Changing a nanobody against a BRCT domain-containing protein

The target is a BRCT domain-containing protein from Bacilli, with this sequence: MKDLSQQPIIFTGKLNSLTRLQAQQLAAMLGAFPQTNMNQKIKYVIAGQIEQSMFEILTTKKIKYAETHSVEILNESEFLKWCIWRLQQKNSF

The starting nanobody, numbered sequentially along its chain, is: QVQLQESGGGLVQPGGSLRLSCAASGLTFSIYLMSWYRQAPGKERELVATTLSIGDVTQYADSVKGRFTISRDNAKNTVSLQMNSLKPEDTAVYYCNLRYVGGGRVLDYWGQGTQVTVSS

The predicted pose of the binder on its target:
Amino acid sequence: MKDLSQQPIIFTGKLNSLTRLQAQQLAAMLGAFPQTNMNQKIKYVIAGQIEQSMFEILTTKKIKYAETHSVEILNESEFLKWCIWRLQQKNSF
Amino acid sequence: QVQLQESGGGLVQPGGSLRLSCAASGLTFSIYLMSWYRQAPGKERELVATTLSIGDVTQYADSVKGRFTISRDNAKNTVSLQMNSLKPEDTAVYYCNLRYVGGGRVLDYWGQGTQVTVSS
């Protein structure tokens, strides 16, 4: 499991069980640094489903950037498992 | 004040089923972890199942996978544990736990527990 604590992350694509706002709030609460724009500091991309729309182009660009810059890509399930693991720790953030 | 109330424990024969419920009151926050723990005599308390209040993610102890199902009803602030194919080793006091993170602090709330006994 990848530890997202204190890491800059970005969400892309549509999450099945969370809105973008919920995902960003949850990530920040647990000590990650959610970003709204792709940048060179980002270590993890949390990839949802690619929508058939203008957002498909943006999602594809973020995933392609991650693949060519050694940025790690996680799916929604992997992100939520980190959330549970983080919440099970006794230490404060 | 957050309070948790478990219900649904009892005595059942091996292979039987029980459904536990945990009702939360006094919640002032919407993102939290709800879990079931159990403690058998002479053993340490162990995690059984857990879910977030948002999202579609659950986690189970290996010993209960395929037999137990955790579910939530956010409108009623309840979480339930459906326990099927019960075995004598499932005998324990089952506790509901709610965990919240706010203001840089982790807050735990526990119910008083409900006894589950699986015996022939």
């Amino acid at each position: 499991m990848k530890d997202l604590s204190q890491q800059p992350i970005i969400f892309t694509g549509k999450l099945n069980s969370l809105t973008r706002l919920q995902a960003q709030q949850l990530a920040a609460m647990l000590g990650a640094f959610p970003q709204t724009n792709m940048n060179q500091k980002i270590k993890y991309v949390i990839a949802g489903q690619i929508e058939q729309s203008m957002f498909e182009i943006l999602t594809t660009k973020k995933i392609k950037y991650a693949e060519t810059h050694s940025v790690e890509i996680l799916n929604e399930s992997e992100f939520l498992k980190w959330c549970i693991w983080r919440l099970q720790q006794k230490n404060s953030f | 004040q957050v309070q948790l109330q478990e219900s649904g424990g009892g005595l059942v024969q091996p292979g039987g089923s029980l459904r536990l419920s945990c009702a939360a009151s006094g919640l002032t926050f919407s993102i939290y972890l709800m879990s079931w723990y159990r403690q058998a005599p002479g053993k340490e308390r162990e995690l059984v199942a857990t879910t977030l209040s948002i999202g579609d993610v659950t986690q189970y102890a290996d010993s209960v996978k395929g037999r137990f199902t955790i579910s939530r009803d956010n409108a009623k602030n309840t979480v339930s544990l459906q326990m099927n194919s019960l075995k004598p080793e499932d005998t324990a006091v089952y506790y509901c736990n709610l965990r919240y993170v706010g203001g840089g602090r982790v807050l735990d709330y526990w119910g008083q527990g409900t006894q589950v006994t699986v015996s022939s």

All structures here are models, and every effect on binding is a computed estimate that no experiment has tested.

The first mutant has isoleucine in place of the nanobody's Leu52, in CDR2, and is predicted to bind worse. Leucine rests against the target's Ile84, whereas isoleucine meets Leu26 and Leu87 instead. The nanobody also loses the hydrogen bond from its Asp56 backbone to the target's Ser17. Both side chains are hydrophobic and equal in size, so isoleucine's branching near the backbone is the likely problem. The starting sequence remains the working design.

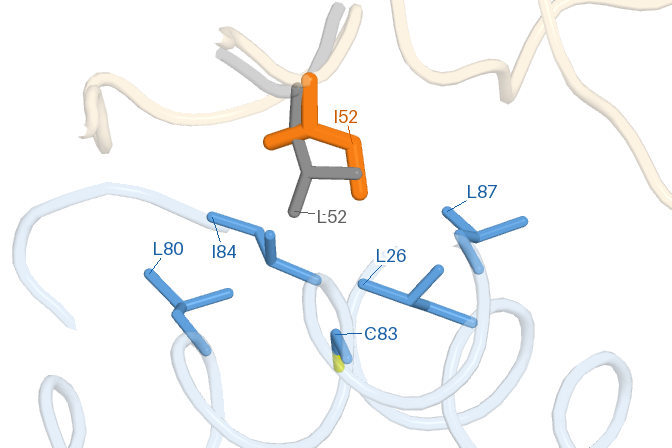
Isoleucine (new, orange) in place of Leu52 (old, gray), with the target's Leu26, Ile84 and Leu87 in blue. Only one of the repeated predictions is pictured each time, with dashes for its possible hydrogen bonds; some don't hold up in repeat predictions, and the text doesn't count them.

Phenylalanine in place of Ile31, in CDR1, comes out ahead in the prediction. Isoleucine touches only the target's Met29, while the ring also reaches Gln22, Gln25 and Leu26 along the same helix. A broad, flat side chain probably buries more of this surface, including the nonpolar stems of the glutamines. Phe31 joins the working design.

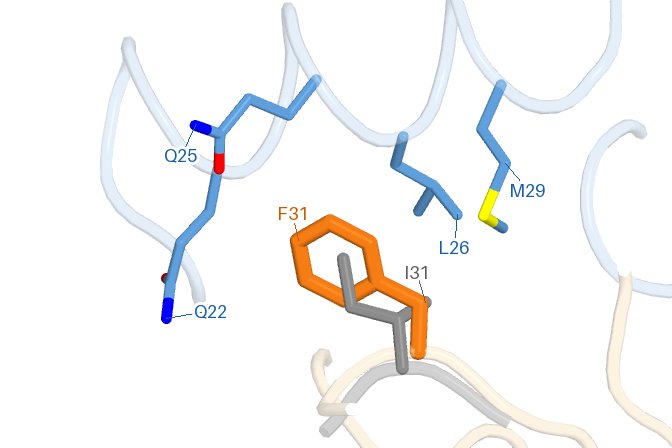
Phenylalanine in place of Ile31, beside the target's Gln22, Gln25, Leu26 and Met29.

A mutant with isoleucine in place of Val57, in CDR2, and serine in place of Tyr100, in CDR3, is predicted to bind better. Ile57 keeps valine's contacts with the target's Leu80 and Ile84 and extends to Lys81. Tyr100 has no stable partner, and serine only grazes the target's Leu87. The extra carbon at 57 may fill the space better, but the two effects cannot be separated. Both changes are kept.

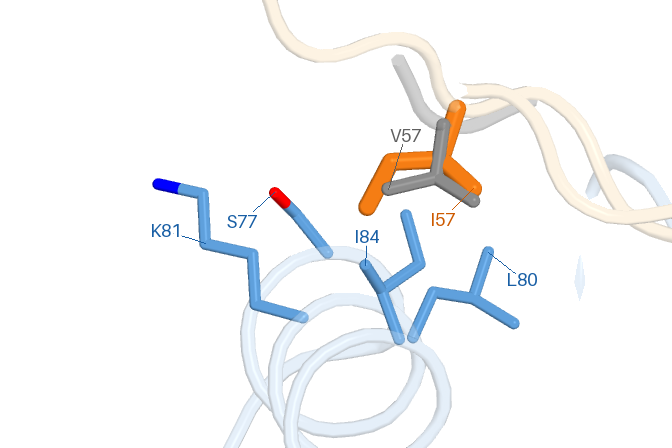
Isoleucine in place of Val57, near the target's Leu80, Lys81 and Ile84.

Threonine in place of Asp56, in CDR2, is expected to hurt. The backbone hydrogen bond to the target's Ser17 gives way to a faint contact. Threonine has the same backbone atoms, so aspartate may help by favoring a loop shape that lines the bond up. The change is dropped.

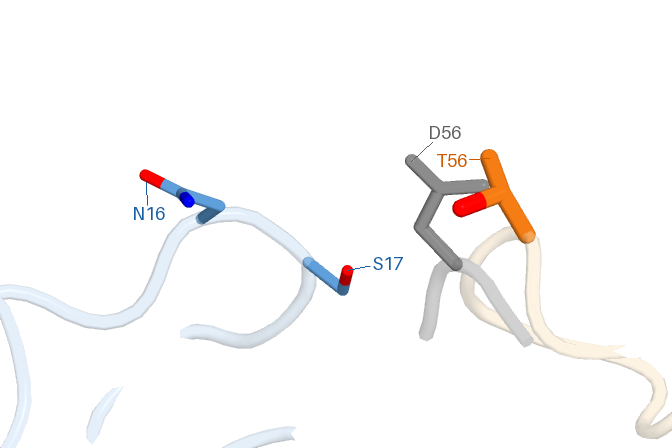
Threonine in place of Asp56, near the target's Asn16 and Ser17.

With arginine in place of Asp56 and tyrosine in place of Arg99, in CDR3, the mutant comes out far behind in the prediction. Arg56 lacks the bond to the target's Ser17. Arg99 donates hydrogen bonds to the backbone of the target's Leu87 and Gln88, but tyrosine bonds to the backbone of Met29 and leans on Lys90. The whole nanobody shifts, pulling its Leu33 and Ile57 off the target's Ile84. Neither change is kept.

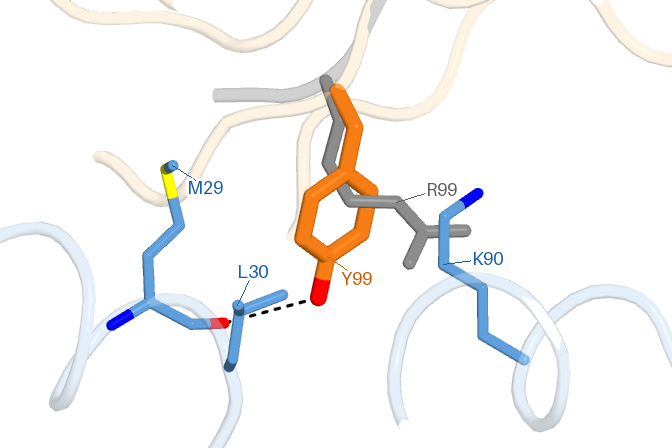
Tyrosine in place of Arg99, near the target's Met29 and Lys90, with the old nanobody laid onto the new pose.

Tryptophan in place of Phe31, together with valine in place of Ile57, is predicted to weaken binding. Tryptophan covers much the same stretch of target helix as phenylalanine, including Gln22, while valine falls short of the target's Lys81. The nanobody's Asp56 also loses its hydrogen bond. Any benefit from the bigger ring seems too small to offset these losses, and the working design stands.

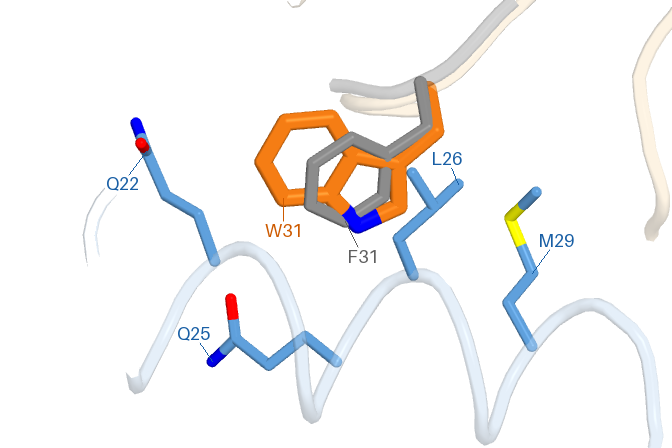
Tryptophan in place of Phe31, beside the target's Gln22, Gln25, Leu26 and Met29.

Asparagine in place of Asp56 and phenylalanine in place of Ile57 give a mutant that is predicted to bind much worse. Asn56 makes no lasting contact. Phe57 still touches the target's Leu80 and Ile84 but trades Lys81 for Ser77, and the nanobody's Gln59 leaves the target's Ile84. The ring may be too bulky here, although the lost bond at 56 could also be responsible. Both changes are discarded.

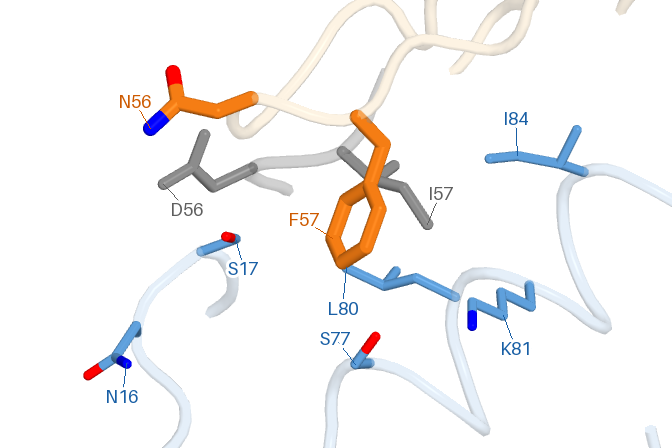
Phenylalanine in place of Ile57 and asparagine in place of Asp56, near the target's Ser17, Ser77, Leu80 and Ile84.

Leucine in place of Phe31, combined with aspartate in place of Ile57, is expected to hurt badly. Leucine keeps the target's Leu26 and Met29 but misses Gln25, and aspartate retains only Leu80. Holding a charge against a nonpolar surface costs it the company of water, which probably adds to the loss of packing. Phe31 and Ile57 stay.

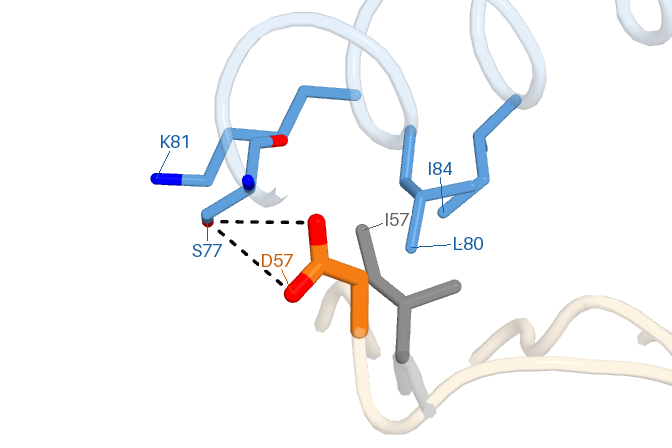
Aspartate in place of Ile57, near the target's Leu80, Lys81 and Ile84.

A mutant with lysine in place of both Asp56 and Ile57 falls far behind in the prediction. The model finds no reliable placement for it, so its contacts cannot be read. The pair reverses the charge beside the target's Ser17 and puts another charge where isoleucine meets Leu80 and Ile84, either of which could be costly. It is set aside.

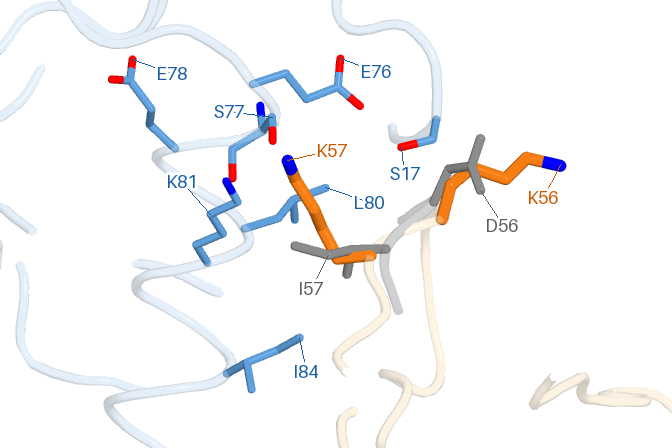
Lysines in place of Asp56 and Ile57, laid onto the earlier design's pose near the target's Ser17, Leu80, Lys81 and Ile84.

Isoleucine in place of Gly55, in CDR2, with glutamine in place of Arg99, is predicted to weaken binding greatly. Here too the nanobody's position is uncertain. In the working design, Gly55 just skims the target's Ser17 and Leu80, and Arg99 bonds to the backbone of Leu87 and Gln88. Isoleucine may crowd or strain the loop, and glutamine is shorter and uncharged, but neither explanation can be confirmed. Neither change is adopted.

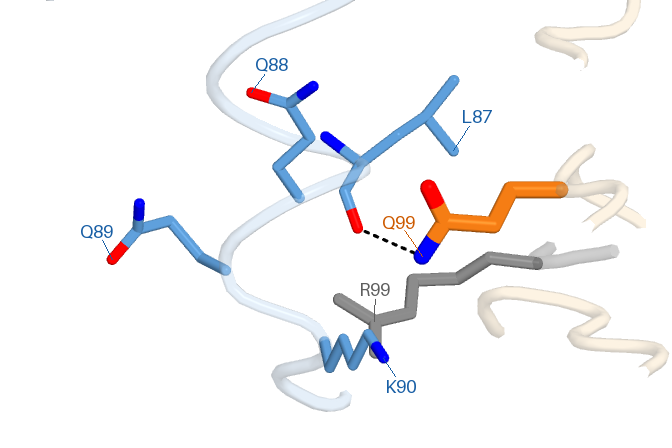
Glutamine in place of Arg99, near the target's Leu87, Gln88, Gln89 and Lys90.

The mutant with valine in place of Tyr32, in CDR1, and valine in place of Thr50, in CDR2, is predicted to bind far worse. Val32 loses tyrosine's light touch on the target's Leu87, while Val50 sits more firmly on Ile84 than threonine does. These small differences hardly explain the result. Contacts also vanish at the nanobody's Asp56, Ile57 and Gly104, hinting that the loops need support from the original residues. The working design is unchanged.

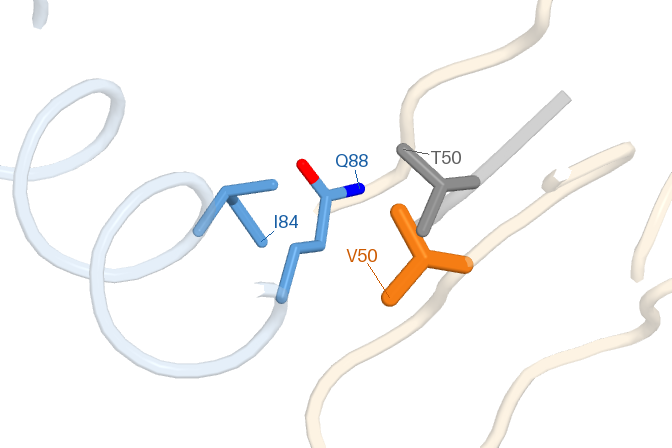
Valine in place of Thr50, near the target's Ile84 and Gln88.

Tyrosine in place of Gly55 and threonine in place of Ser100 come out far behind in the prediction. Thr100, like serine, only brushes the target's Leu87. Tyr55 makes fuller contact than glycine, meeting the target's Ser17, Glu76 and Leu80, but the nanobody's Asp56 loses its bond and Phe31 leaves the target's Gln25 and Met29. A large side chain at 55 may gain local contact by displacing the rest of the interface. Both changes are dropped.

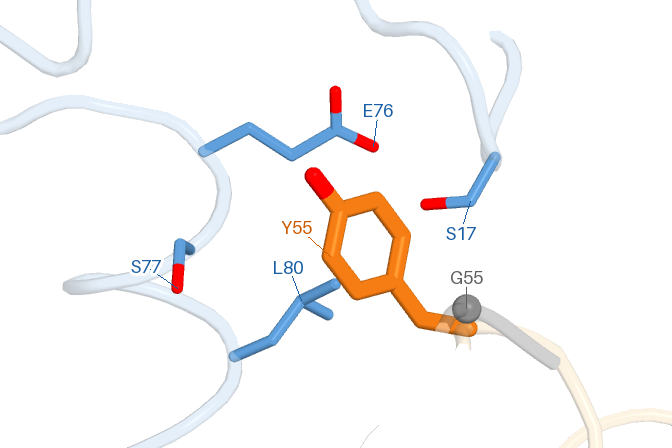
Tyrosine in place of Gly55, near the target's Ser17, Glu76 and Leu80, with the old nanobody laid onto the new pose.

Alanine in place of Leu52, along with aspartate in place of Ser100, is expected to hurt severely. Each keeps its predecessor's target partner, Ile84 for alanine and, faintly, Leu87 for aspartate. However, the nanobody's Phe31 moves from the target's Gln25 and Met29 to Cys83 and Leu87, and Asp56 loses its bond. Leucine's shape may hold the surrounding residues in position, though the new charge could matter too. Neither change is retained.

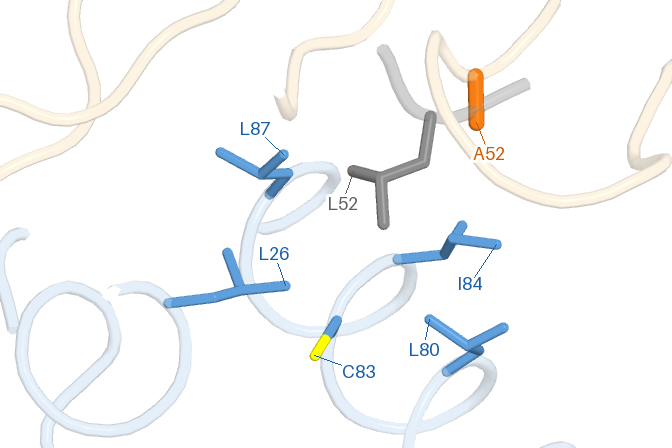
Alanine in place of Leu52, near the target's Leu26, Cys83, Ile84 and Leu87.

Lysine in place of Arg99 and methionine in place of Val101, both in CDR3, are predicted to strengthen binding. Lysine gives up arginine's hydrogen bonds but still lies against the target's Leu87. Valine touches the target's Met29 and Phe93, whereas methionine keeps Met29, leaves Phe93 and adds Leu30, Arg86 and Leu87. The nanobody's Arg105 and Val106 also gain contact with the target's Asn91 and Leu87, respectively. A long, flexible, nonpolar side chain plausibly suits this space between helices, but the credit belongs to the pair. Both enter the working design.

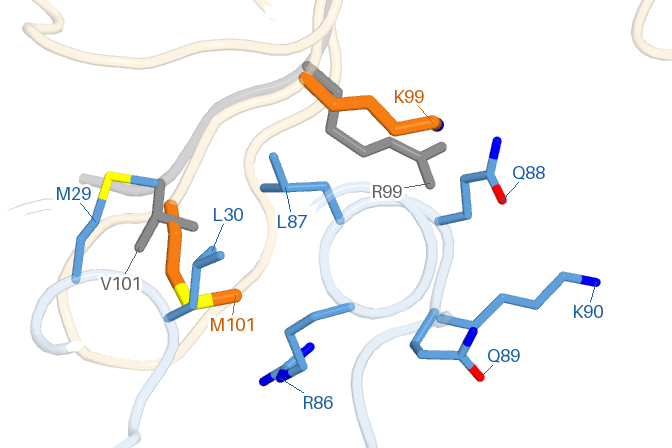
Methionine in place of Val101 and lysine in place of Arg99, near the target's Met29, Leu30, Arg86 and Leu87.

Serine in place of Ile54, in CDR2, with leucine in place of Lys99, comes out behind in the prediction. Isoleucine lies against the target's Leu18 and Gln22, while the small, polar serine only grazes Gln22. Position 99 moves from the target's Leu87 to Met29, and the nanobody binds the modeled target in a different orientation, making the cause hard to assign. Ile54 and Lys99 remain.

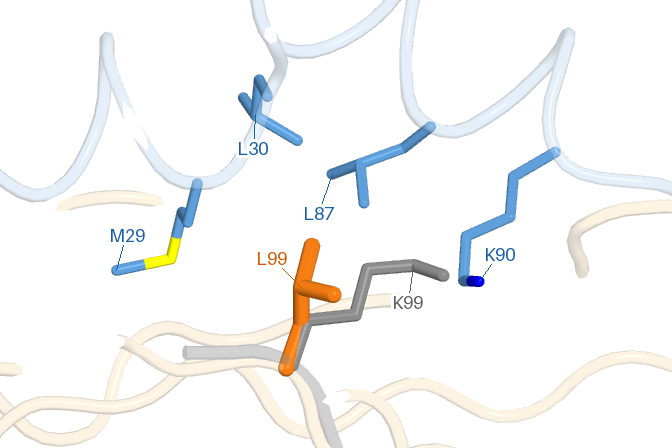
Leucine in place of Lys99, near the target's Met29 and Leu87, with the old nanobody laid onto the new pose.

A mutant with valine in place of Leu33, in CDR1, and asparagine in place of Arg105, in CDR3, is predicted to bind much worse. Valine keeps the target's Ile84 and Leu87 but not Gln88, and asparagine loses arginine's contact with Asn91. The backbone hydrogen bond from the nanobody's Val106 to that same Asn91 also goes. Both replacements are shorter and may lack the necessary reach. They are not kept.

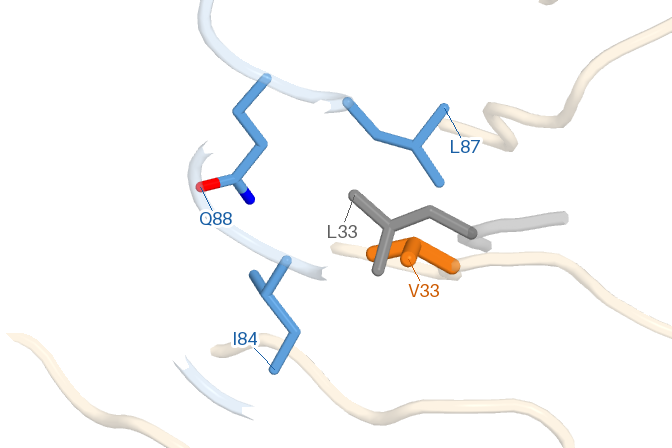
Valine in place of Leu33, beside the target's Ile84, Leu87 and Gln88.

Histidine in place of Ile54 and leucine in place of Val106, in CDR3, are predicted to weaken binding sharply. Histidine keeps the target's Leu18 but loses Gln22. Leu106 meets the target's Phe93, giving up valine's contact with Leu87 and its bond to Asn91. The nanobody's Met101 and Arg105 lose partners as well, suggesting that CDR3 settles less favorably. The working design stays as it is.

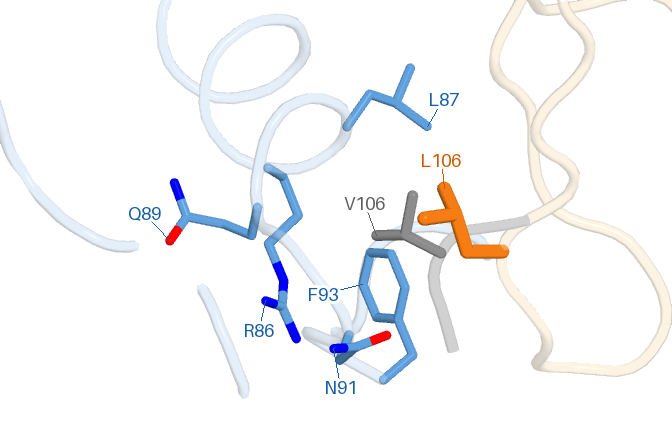
Leucine in place of Val106, near the target's Leu87, Asn91 and Phe93.

Glutamine in place of Ile54 comes out far behind in the prediction. Isoleucine's contacts with the target's Leu18 and Gln22 both become marginal, and the nanobody's Phe31 loses the target's Gln25. As the only change, it shows the importance of position 54. The serine and histidine mutants are consistent with the same reading, that a nonpolar side chain fits better beside Leu18. Ile54 is retained.

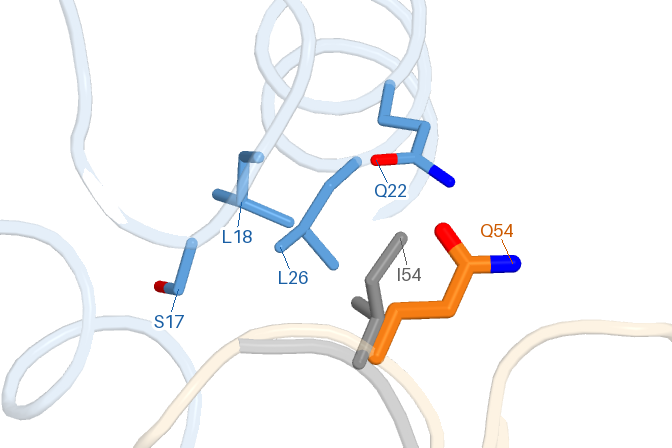
Glutamine in place of Ile54, near the target's Leu18 and Gln22.

The best design overall carries Phe31, Ile57, Lys99, Ser100 and Met101. It is predicted to bind far better than the starting nanobody, and its interface is modeled with confidence. Its sequence is: QVQLQESGGGLVQPGGSLRLSCAASGLTFSFYLMSWYRQAPGKERELVATTLSIGDITQYADSVKGRFTISRDNAKNTVSLQMNSLKPEDTAVYYCNLKSMGGGRVLDYWGQGTQVTVSS

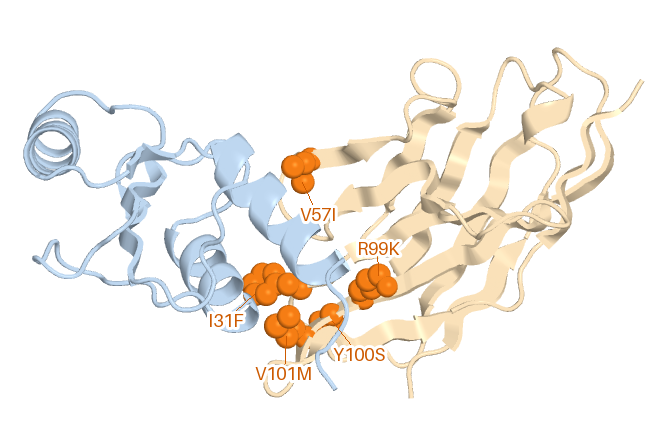
The final complex, with the target in pale blue, the nanobody in pale orange and the side chains that differ from the start as orange spheres.

For this target, the predictions favor well-fitted hydrophobic side chains against two helices. On one, they favor the nanobody's Phe31 over the target's Gln25, Leu26 and Met29, with Ile54 nearby on the target's Leu18 and Gln22. On the other, they favor Ile57 against the target's Leu80, Lys81 and Ile84, and Leu33 against the target's Ile84, Leu87 and Gln88. The nanobody's Met101 spans both helices, with Lys99 alongside. At the edges, the favored design has backbone hydrogen bonds from its Asp56 to the target's Ser17 and from its Val106 to the target's Asn91.

Single changes give the clearest guidance, supporting phenylalanine at 31, leucine at 52, isoleucine at 54 and aspartate at 56. Paired changes argue, less certainly, against bulk at 55, a charge or ring at 57, shorter side chains at 33 and 105, and leucine at 106. Throughout, the predictions tend to disfavor a new local contact that comes at the cost of established ones elsewhere.